# Fitting a helical minibinder to a halobacterial dehydratase

The site on this dehydratase from Halobacteria posed a problem of mixed chemistry. Greasy side chains lay among asparagines, histidines, acidic residues and exposed backbone. A binder had to cover the nonpolar patches while satisfying the polar groups it took away from water.

Target sequence: MTETNERASETTRKRVEKINYFEDFKPGQEFEHHWGRTITEGDNSLFSTLTINANPMYFNADYAKDLGHDGVVANHLLAFNVVFGMSVQDLSEAGGAFLGIDNLRFHDEVYPGDTLYADSEVVSKRQSDSRPHQGIVHWKTEGTRPNGDLVVEFERKNLINKRSHQEESEQ

Starting binder, a 78-residue minibinder that met the site with two helices: SKKEKEIAKLAKKFSKMLKTKISLYKLEYKQLKERYKKRGVSEEVLKRYDKSEKDQLELVREHFALAFKESVKEILSR

In silico complex, binder last:
Amino acid sequence: MTETNERASETTRKRVEKINYFEDFKPGQEFEHHWGRTITEGDNSLFSTLTINANPMYFNADYAKDLGHDGVVANHLLAFNVVFGMSVQDLSEAGGAFLGIDNLRFHDEVYPGDTLYADSEVVSKRQSDSRPHQGIVHWKTEGTRPNGDLVVEFERKNLINKRSHQEESEQ
Amino acid sequence: SKKEKEIAKLAKKFSKMLKTKISLYKLEYKQLKERYKKRGVSEEVLKRYDKSEKDQLELVREHFALAFKESVKEILSR
Repeated sequence: MTETNERASETTRKRVEKINYFEDFKPGQEFEHHWGRTITEGDNSLFSTLTINANPMYFNADYAKDLGHDGVVANHLLAFNVVFGMSVQDLSEAGGAFLGIDNLRFHDEVYPGDTLYADSEVVSKRQSDSRPHQGIVHWKTEGTRPNGDLVVEFERKNLINKRSHQEESEQ
Repeated sequence: SKKEKEIAKLAKKFSKMLKTKISLYKLEYKQLKERYKKRGVSEEVLKRYDKSEKDQLELVREHFALAFKESVKEILSR
């Protein structure tokens, strides 16, 4: 017999983000990451300058037109980082070391004013050989336009804390 | 010395960051060049694109060398 647990104060602004620990990930599990993000001209200029990106397609419209674009292209690495950042809350918030990026692919242009969405899939996971309180999770992440067209994709791995170990630490 | 160990640790960190950034720029340039070739961008424009890559990689190396030098100066000044 199950009883419904009624929250004593549903009007409180207690919003606990769901944090996924190692045990929570399942191969084949999919995530639709929240919000999306519009890349602006200001984002593009600032990111390109701060990362010392000298590719003129990102800041010279005449150069970009020679490559076949109607104007300045948004920095492809900015698009990658925006998509990566949107995935963090669902994938790697539980902590642990970032282990790398594999199979980074740029499929299409992003222009200032474009909005990107991010989705991920759990490719695999395994227990860390040297760290009993953590496991390694391998994800594939895609950045897409509102219509679903693929812009960028990559795979990454992180050490992710186990929920069971976290519960022991908090005691 | 403590300062020498700190500088050695910093050098390793800068070297790793530089290698990672070089790899990302090379990957970006390679994939975009393949796309532009497929789209029929002229050889003249592709040559400018290749020069842009060379300039980008040299600029990043120069920036990291300068940043490392300035960080070492700060450590030695303490």

All structures were computed, and every binding outcome was predicted from the modeled interface, not measured. Each design was built on and compared with the best so far, called the reference, and its changes were carried forward only if computed binding went up.

## The first helix and the target surface around His76

The first design carried L32A. The binder's Leu32 had rested against the target's Met57 and His76. Computed binding stayed about level, and the starting sequence remained the reference. Alanine only grazed His76, while the binder's Arg35 shifted some contact from the target's Glu109 to His107. Leucine's bulk was apparently dispensable here.

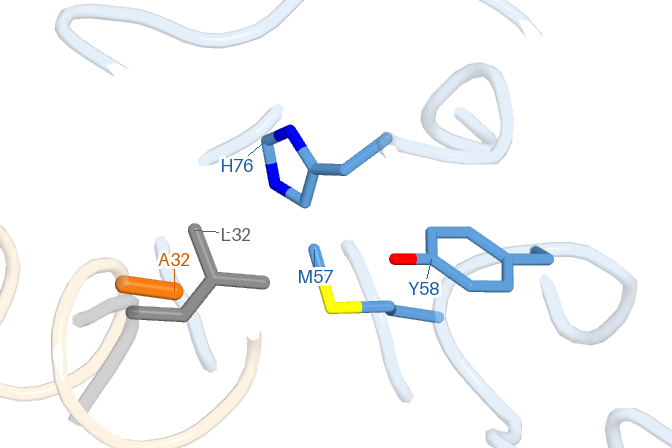
L32A beside the target's Met57, Tyr58 and His76, with the old side chain in gray, the new one in orange and target residues in blue. Each close-up shows one of several predicted models, with close polar atoms joined by dashes; the text counts only contacts that most of the models share.

Next came E28M+R35V+R39H. The binder's Glu28 had hydrogen-bonded to the target's Tyr58 and lain against His76, Leu77 and Phe106. Binder Arg35 had hydrogen-bonded to the target's His76 and Phe106 backbone and, like binder Arg39, formed a salt bridge with Glu109. Computed binding went down sharply, and the binder could not be placed with confidence. Removing so many charged anchors probably contributed, but no single change could be blamed.

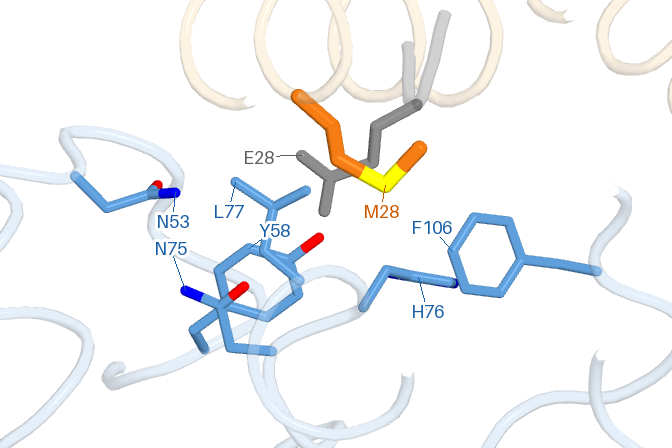
E28M near the target's Tyr58, His76, Leu77 and Phe106.

R35Y changed only the binder's Arg35, which had reached across the target's His76, Phe106, Asp108 and Glu109. The drop in computed binding was large, and no reliable pose emerged. A broad, rigid ring may have been unable to follow the path of the slender arginine chain.

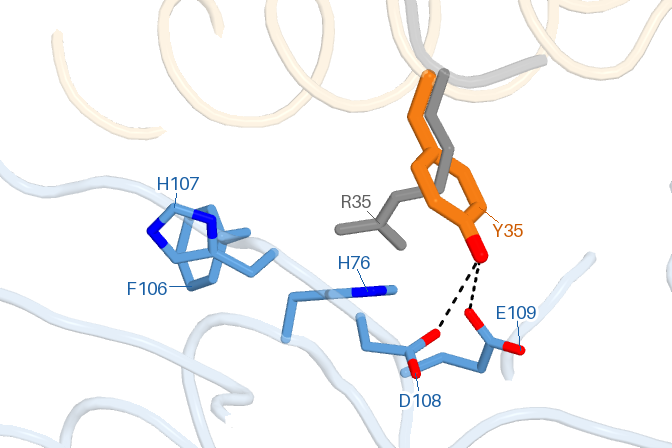
R35Y beside the target's His76 and the loop from Phe106 to Glu109.

In L24Y+E28S+L32M, the binder's Leu24 had just brushed the target's Leu104, Glu28 had bonded to target Tyr58, and Leu32 had covered target Met57 and His76. Computed binding went down. The new tyrosine reached the target's Leu77 and Leu104, and the methionine met His76 and Glu109. The serine touched His76 and Phe106 but left Tyr58 and Leu77. That lost anchoring was a plausible cause, though the changes could not be separated.

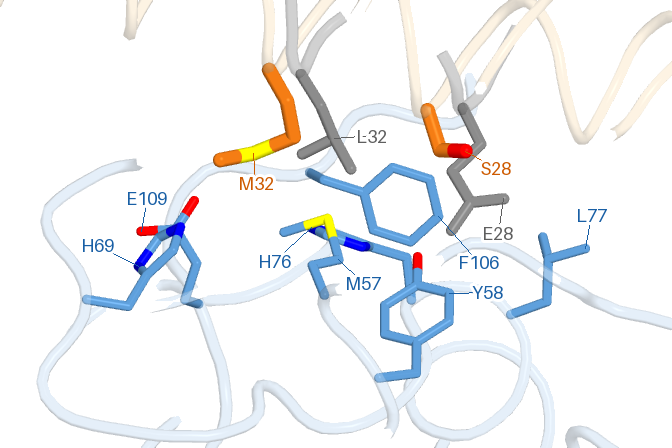
E28S and L32M among the target's Met57, Tyr58, His76, Leu77 and Glu109.

Another design combined Y25I+E28D+E58K. The binder's Tyr25 had hydrogen-bonded to the backbone of the target's Thr51 and leaned on Leu77. Binder Glu28 had held the target's Tyr58, while binder Glu58 had no lasting partner. Computed binding fell steeply, leaving no trustworthy model of the complex. Shortening two neighboring interface side chains seemed a likelier cause than the charge reversal.

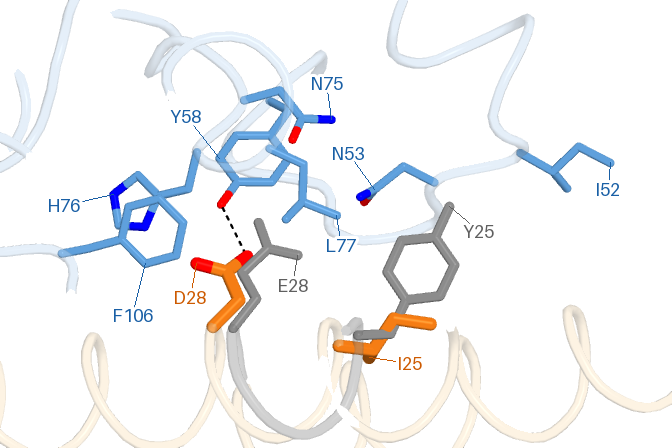
E28D and Y25I near the target's Ile52, Asn53, Tyr58 and Leu77.

Q31E+L32G+R35H altered the middle of the helix. The binder's Gln31 had hydrogen-bonded to the target backbone at Leu104 and Phe106, Leu32 had touched target Met57 and His76, and Arg35 had paired with target Glu109. Here computed binding went far down, with no dependable pose. Any of the changes could have contributed: glutamate cannot donate hydrogen bonds as glutamine does, glycine loosens helices, and histidine lacks arginine's reach.

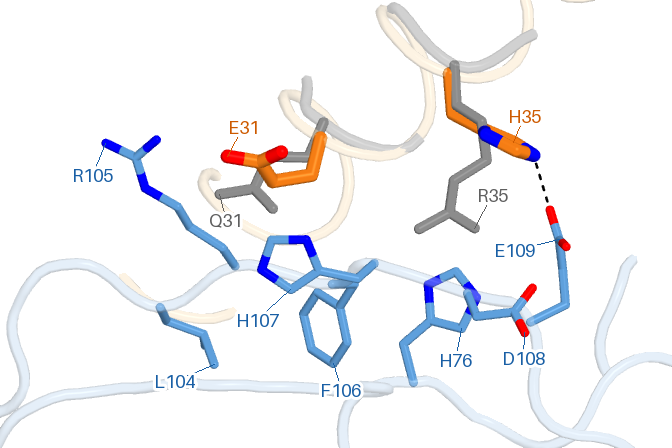
R35H and Q31E along the target's loop from Leu104 to Glu109.

## The Ile52 loop and the acidic edges

Q56N shortened a side chain on the binder's second helix. Gln56 had hydrogen-bonded to the backbone of the target's Ile52 and Ala54 and nestled against Asn53. Computed binding went up, and this design became the reference. Asparagine kept the Ala54 bond and added one to Asn53. The binder's Tyr25 also gained contact with the target's Ile52, and binder Leu24 with Leu77. The shorter amide probably let the binder settle closer while still satisfying the loop's polar groups.

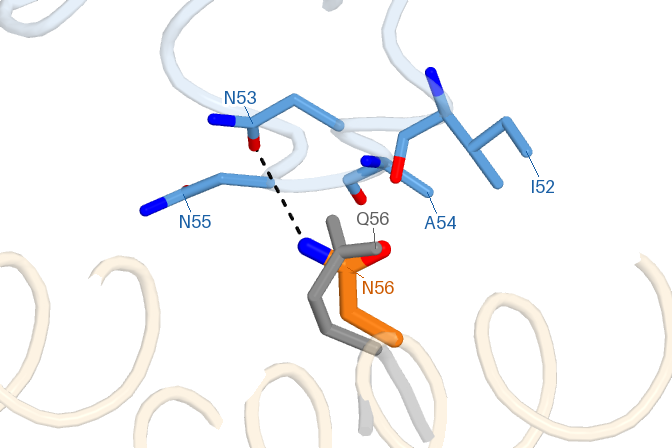
Q56N against the target's Ile52, Asn53, Ala54 and Asn55.

R35M+K51Q+A67S followed. The binder's Arg35 had made its hydrogen bonds and its salt bridge to the target's Glu109, whereas binder Lys51 and Ala67 had no steady contacts. Computed binding rose, so all three changes entered the reference. Methionine lay against the target's His107, and the binder's Gln31 gained contact with target Phe106. The other new residues stayed clear of the target, which made methionine the leading suspect, although this design did not isolate it.

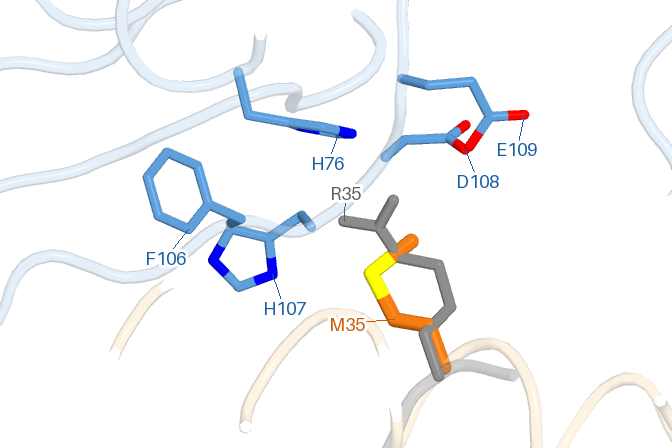
R35M beside the target's His76, Phe106, His107, Asp108 and Glu109.

V45I added a carbon to the binder's Val45, which had touched the target's Asp66 and Leu67. Computed binding was essentially unchanged, and valine stayed. Isoleucine contacted only Asp66, suggesting a tolerant edge with no pocket for extra bulk to fill.

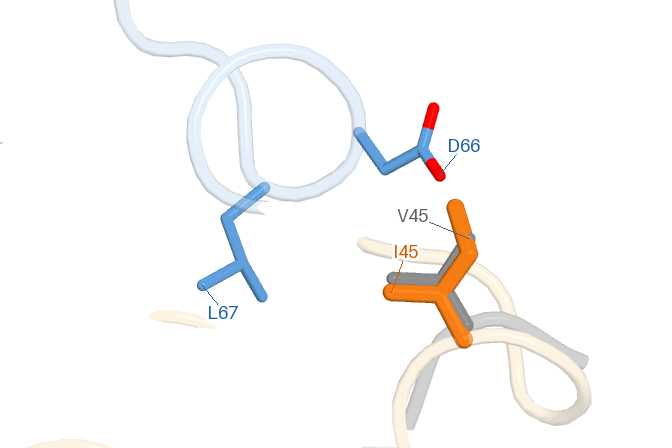
V45I next to the target's Asp66 and Leu67.

## The surface around Met57 and Tyr58

Y36F removed the hydroxyl from the binder's Tyr36, which had sat against the target's Met57, Leu67 and His69 and hydrogen-bonded to that histidine. Computed binding went down. Phenylalanine kept Met57 and Leu67 but lost His69 entirely. The hydroxyl's bond was probably worth more than one that appeared between the binder's Tyr49 and the target's Asn55.

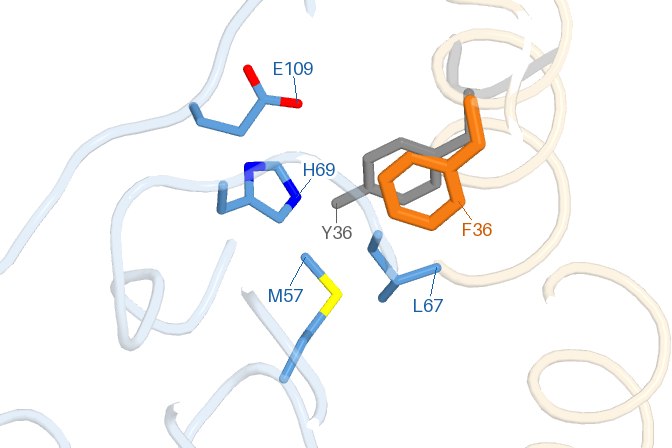
Y36F near the target's Met57, Leu67 and His69.

L32T revisited the binder's Leu32 and its contacts with the target's Met57 and His76. The result was a fall in computed binding. Threonine touched only His76, and the binder's Gln31 and Val60 slipped off the target's Phe106 and Ile52, respectively. Losing Met57 was an insufficient explanation, since alanine had lost it without penalty. Threonine is polar and branches close to the backbone, so it may have suited this helix less well than either leucine or alanine.

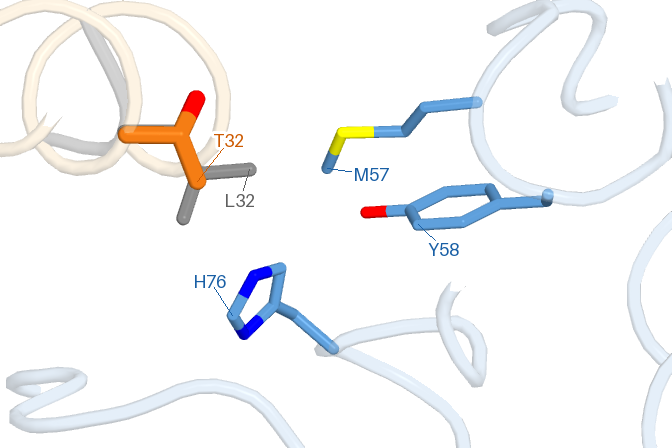
L32T beside the target's Met57, Tyr58 and His76.

E28D kept the charge of the binder's Glu28 but shortened its reach. In this reference, the glutamate had hydrogen-bonded to the target's Asn53 and Tyr58 and pressed against Tyr58 and Leu77. Computed binding dropped a long way. Aspartate still bonded to Tyr58 and found His76, but it gave up Asn53 and the close packing, and the binder's Leu24 lost the target's Leu77. The position appeared to need glutamate's length, consistent with the poor showing of every combination that had replaced it.

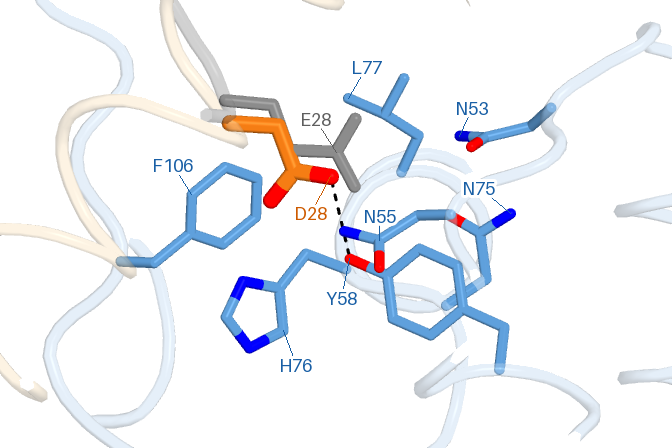
E28D among the target's Asn53, Tyr58, His76 and Leu77.

## The Thr51 to Asn55 stretch and its surroundings

N56F placed a ring where the binder's Asn56 had hydrogen-bonded to the target's Asn53 and Ala54 backbone. Computed binding went down heavily. Phenylalanine touched both residues but could bond to neither, and the binder's Tyr25 came away from the target's Ile52 and Asn53. The ring likely covered polar groups without satisfying them and crowded the interface.

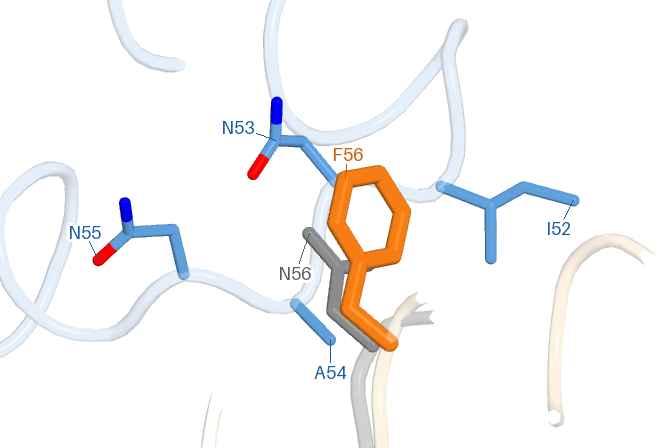
N56F against the target's loop from Ile52 to Asn55.

Y25S+Q31D+N56L involved both helices. The binder's Tyr25 had spanned the target's Thr51, Ile52, Asn53 and Leu77. Binder Gln31 had bonded to the target backbone at Leu104 and Phe106, and binder Asn56 to target Asn53 and Ala54. A severe decline in computed binding followed, and the pose was too uncertain to interpret. Losing a ring and both amides together was presumably too much, though their shares were unknown.

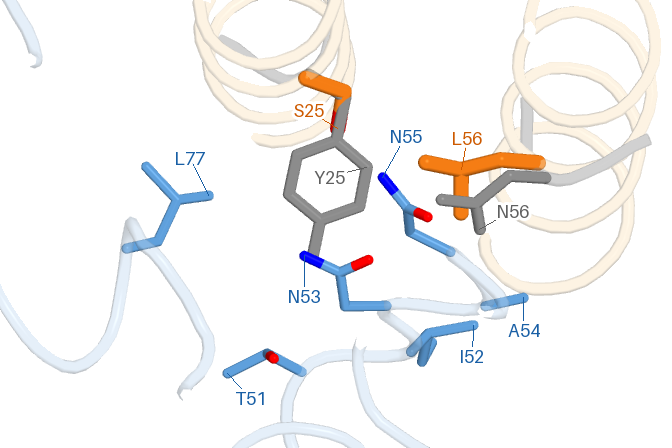
N56L and Y25S near the target's Thr51 to Asn55 stretch and Leu77.

Y25F took the hydroxyl off the binder's Tyr25, which had bonded to the target's Thr51 backbone while its ring lay on Ile52, Asn53 and Leu77. Computed binding went up, making this the new reference. Phenylalanine preserved those ring contacts. The binder's Asn56 traded its bond to the target's Asn53 for backbone bonds to Ile52 and Asn55, and binder Tyr29 also bonded to the Asn55 backbone. Unlike the hydroxyl of binder Tyr36, this one may have held the binder in a less favorable position.

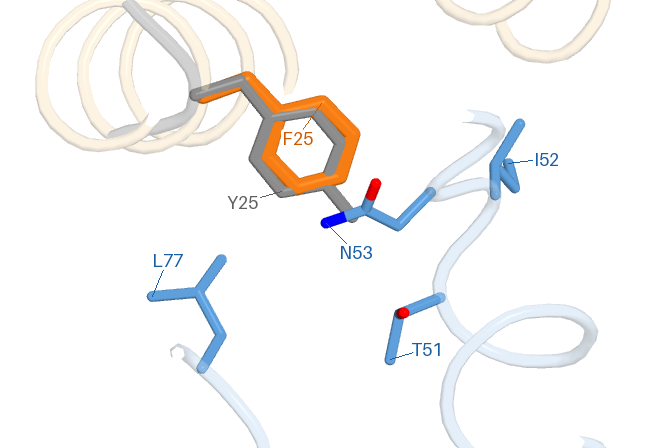
Y25F beside the target's Thr51, Ile52, Asn53 and Leu77.

## The flanks of the first helix

M35R restored arginine in place of the binder's Met35, which had rested on the target's His107 and Asp108. Computed binding declined, so methionine was kept. Arginine recovered its hydrogen bonds and the salt bridge to target Glu109, but the binder's Gln31 lost packing with target Phe106, and binder Tyr29 and Asn56 each lost a backbone bond. This isolated a benefit of methionine. Arginine's polar contacts may not have repaid the cost of shedding water and shifting the binder.

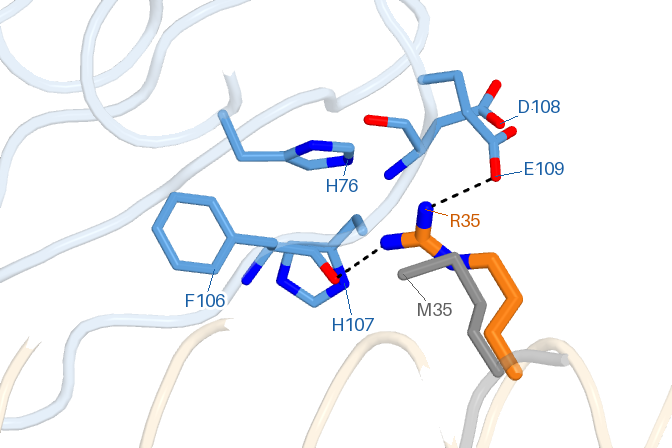
M35R beside the target's His76 and the loop from Phe106 to Glu109.

L24E put a charge on the binder's Leu24, which had leaned against the target's Leu77. Computed binding went down. Glutamate found no steady partner, and the binder's Tyr29 and Asn56 lost backbone bonds to the target loop. A carboxylate was probably a poor match for this nonpolar patch.

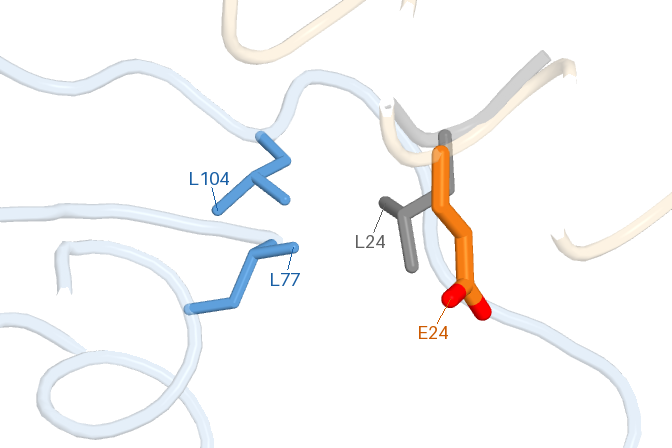
L24E near the target's Leu77 and Leu104.

## The whole interface

The best design overall carried Y25F+R35M+K51Q+Q56N+A67S. Its computed binding was far above that of the start, and its interface was modeled with confidence.

Final sequence: SKKEKEIAKLAKKFSKMLKTKISLFKLEYKQLKEMYKKRGVSEEVLKRYDQSEKDNLELVREHFALSFKESVKEILSR

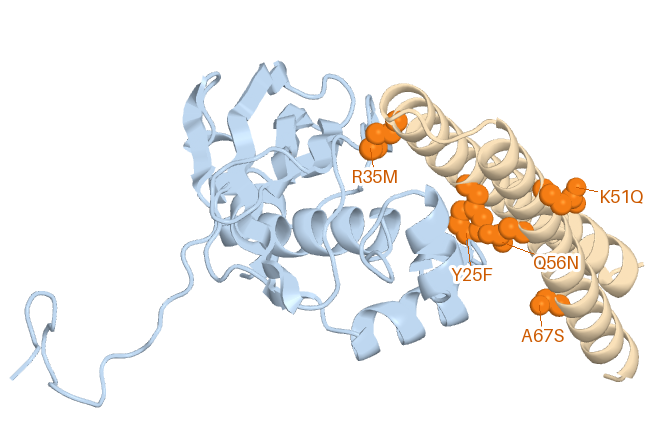
The final complex, with the target in pale blue, the binder in pale orange and the side chains that differ from the start as orange spheres.

The predictions favored a nonpolar pair at binder positions 24 and 25, leucine and phenylalanine, over the target's Leu77 and Ile52. Beside them they favored specific polar partners: binder Glu28 for target Asn53 and Tyr58, the compact Asn56 for the target's Ile52 loop, and Tyr36 with its hydroxyl for target His69. At binder position 35, flexible, uncharged methionine was preferred to arginine.

The binder's Gln31 held the target backbone at Leu104 and Phe106, and Arg39 and Arg48 paired with the acidic edges, but none was changed alone, so their individual worth remained unknown. Binder position 32 tolerated alanine, and position 45 tolerated isoleucine.

The predictions argued against a shorter acid at binder position 28, tyrosine at 35, phenylalanine at 36 or 56, threonine at 32 and a negative charge at 24. Overall, they favored side chains whose length and polarity matched their own small patch of the target, even when that meant giving up a hydrogen bond or a salt bridge.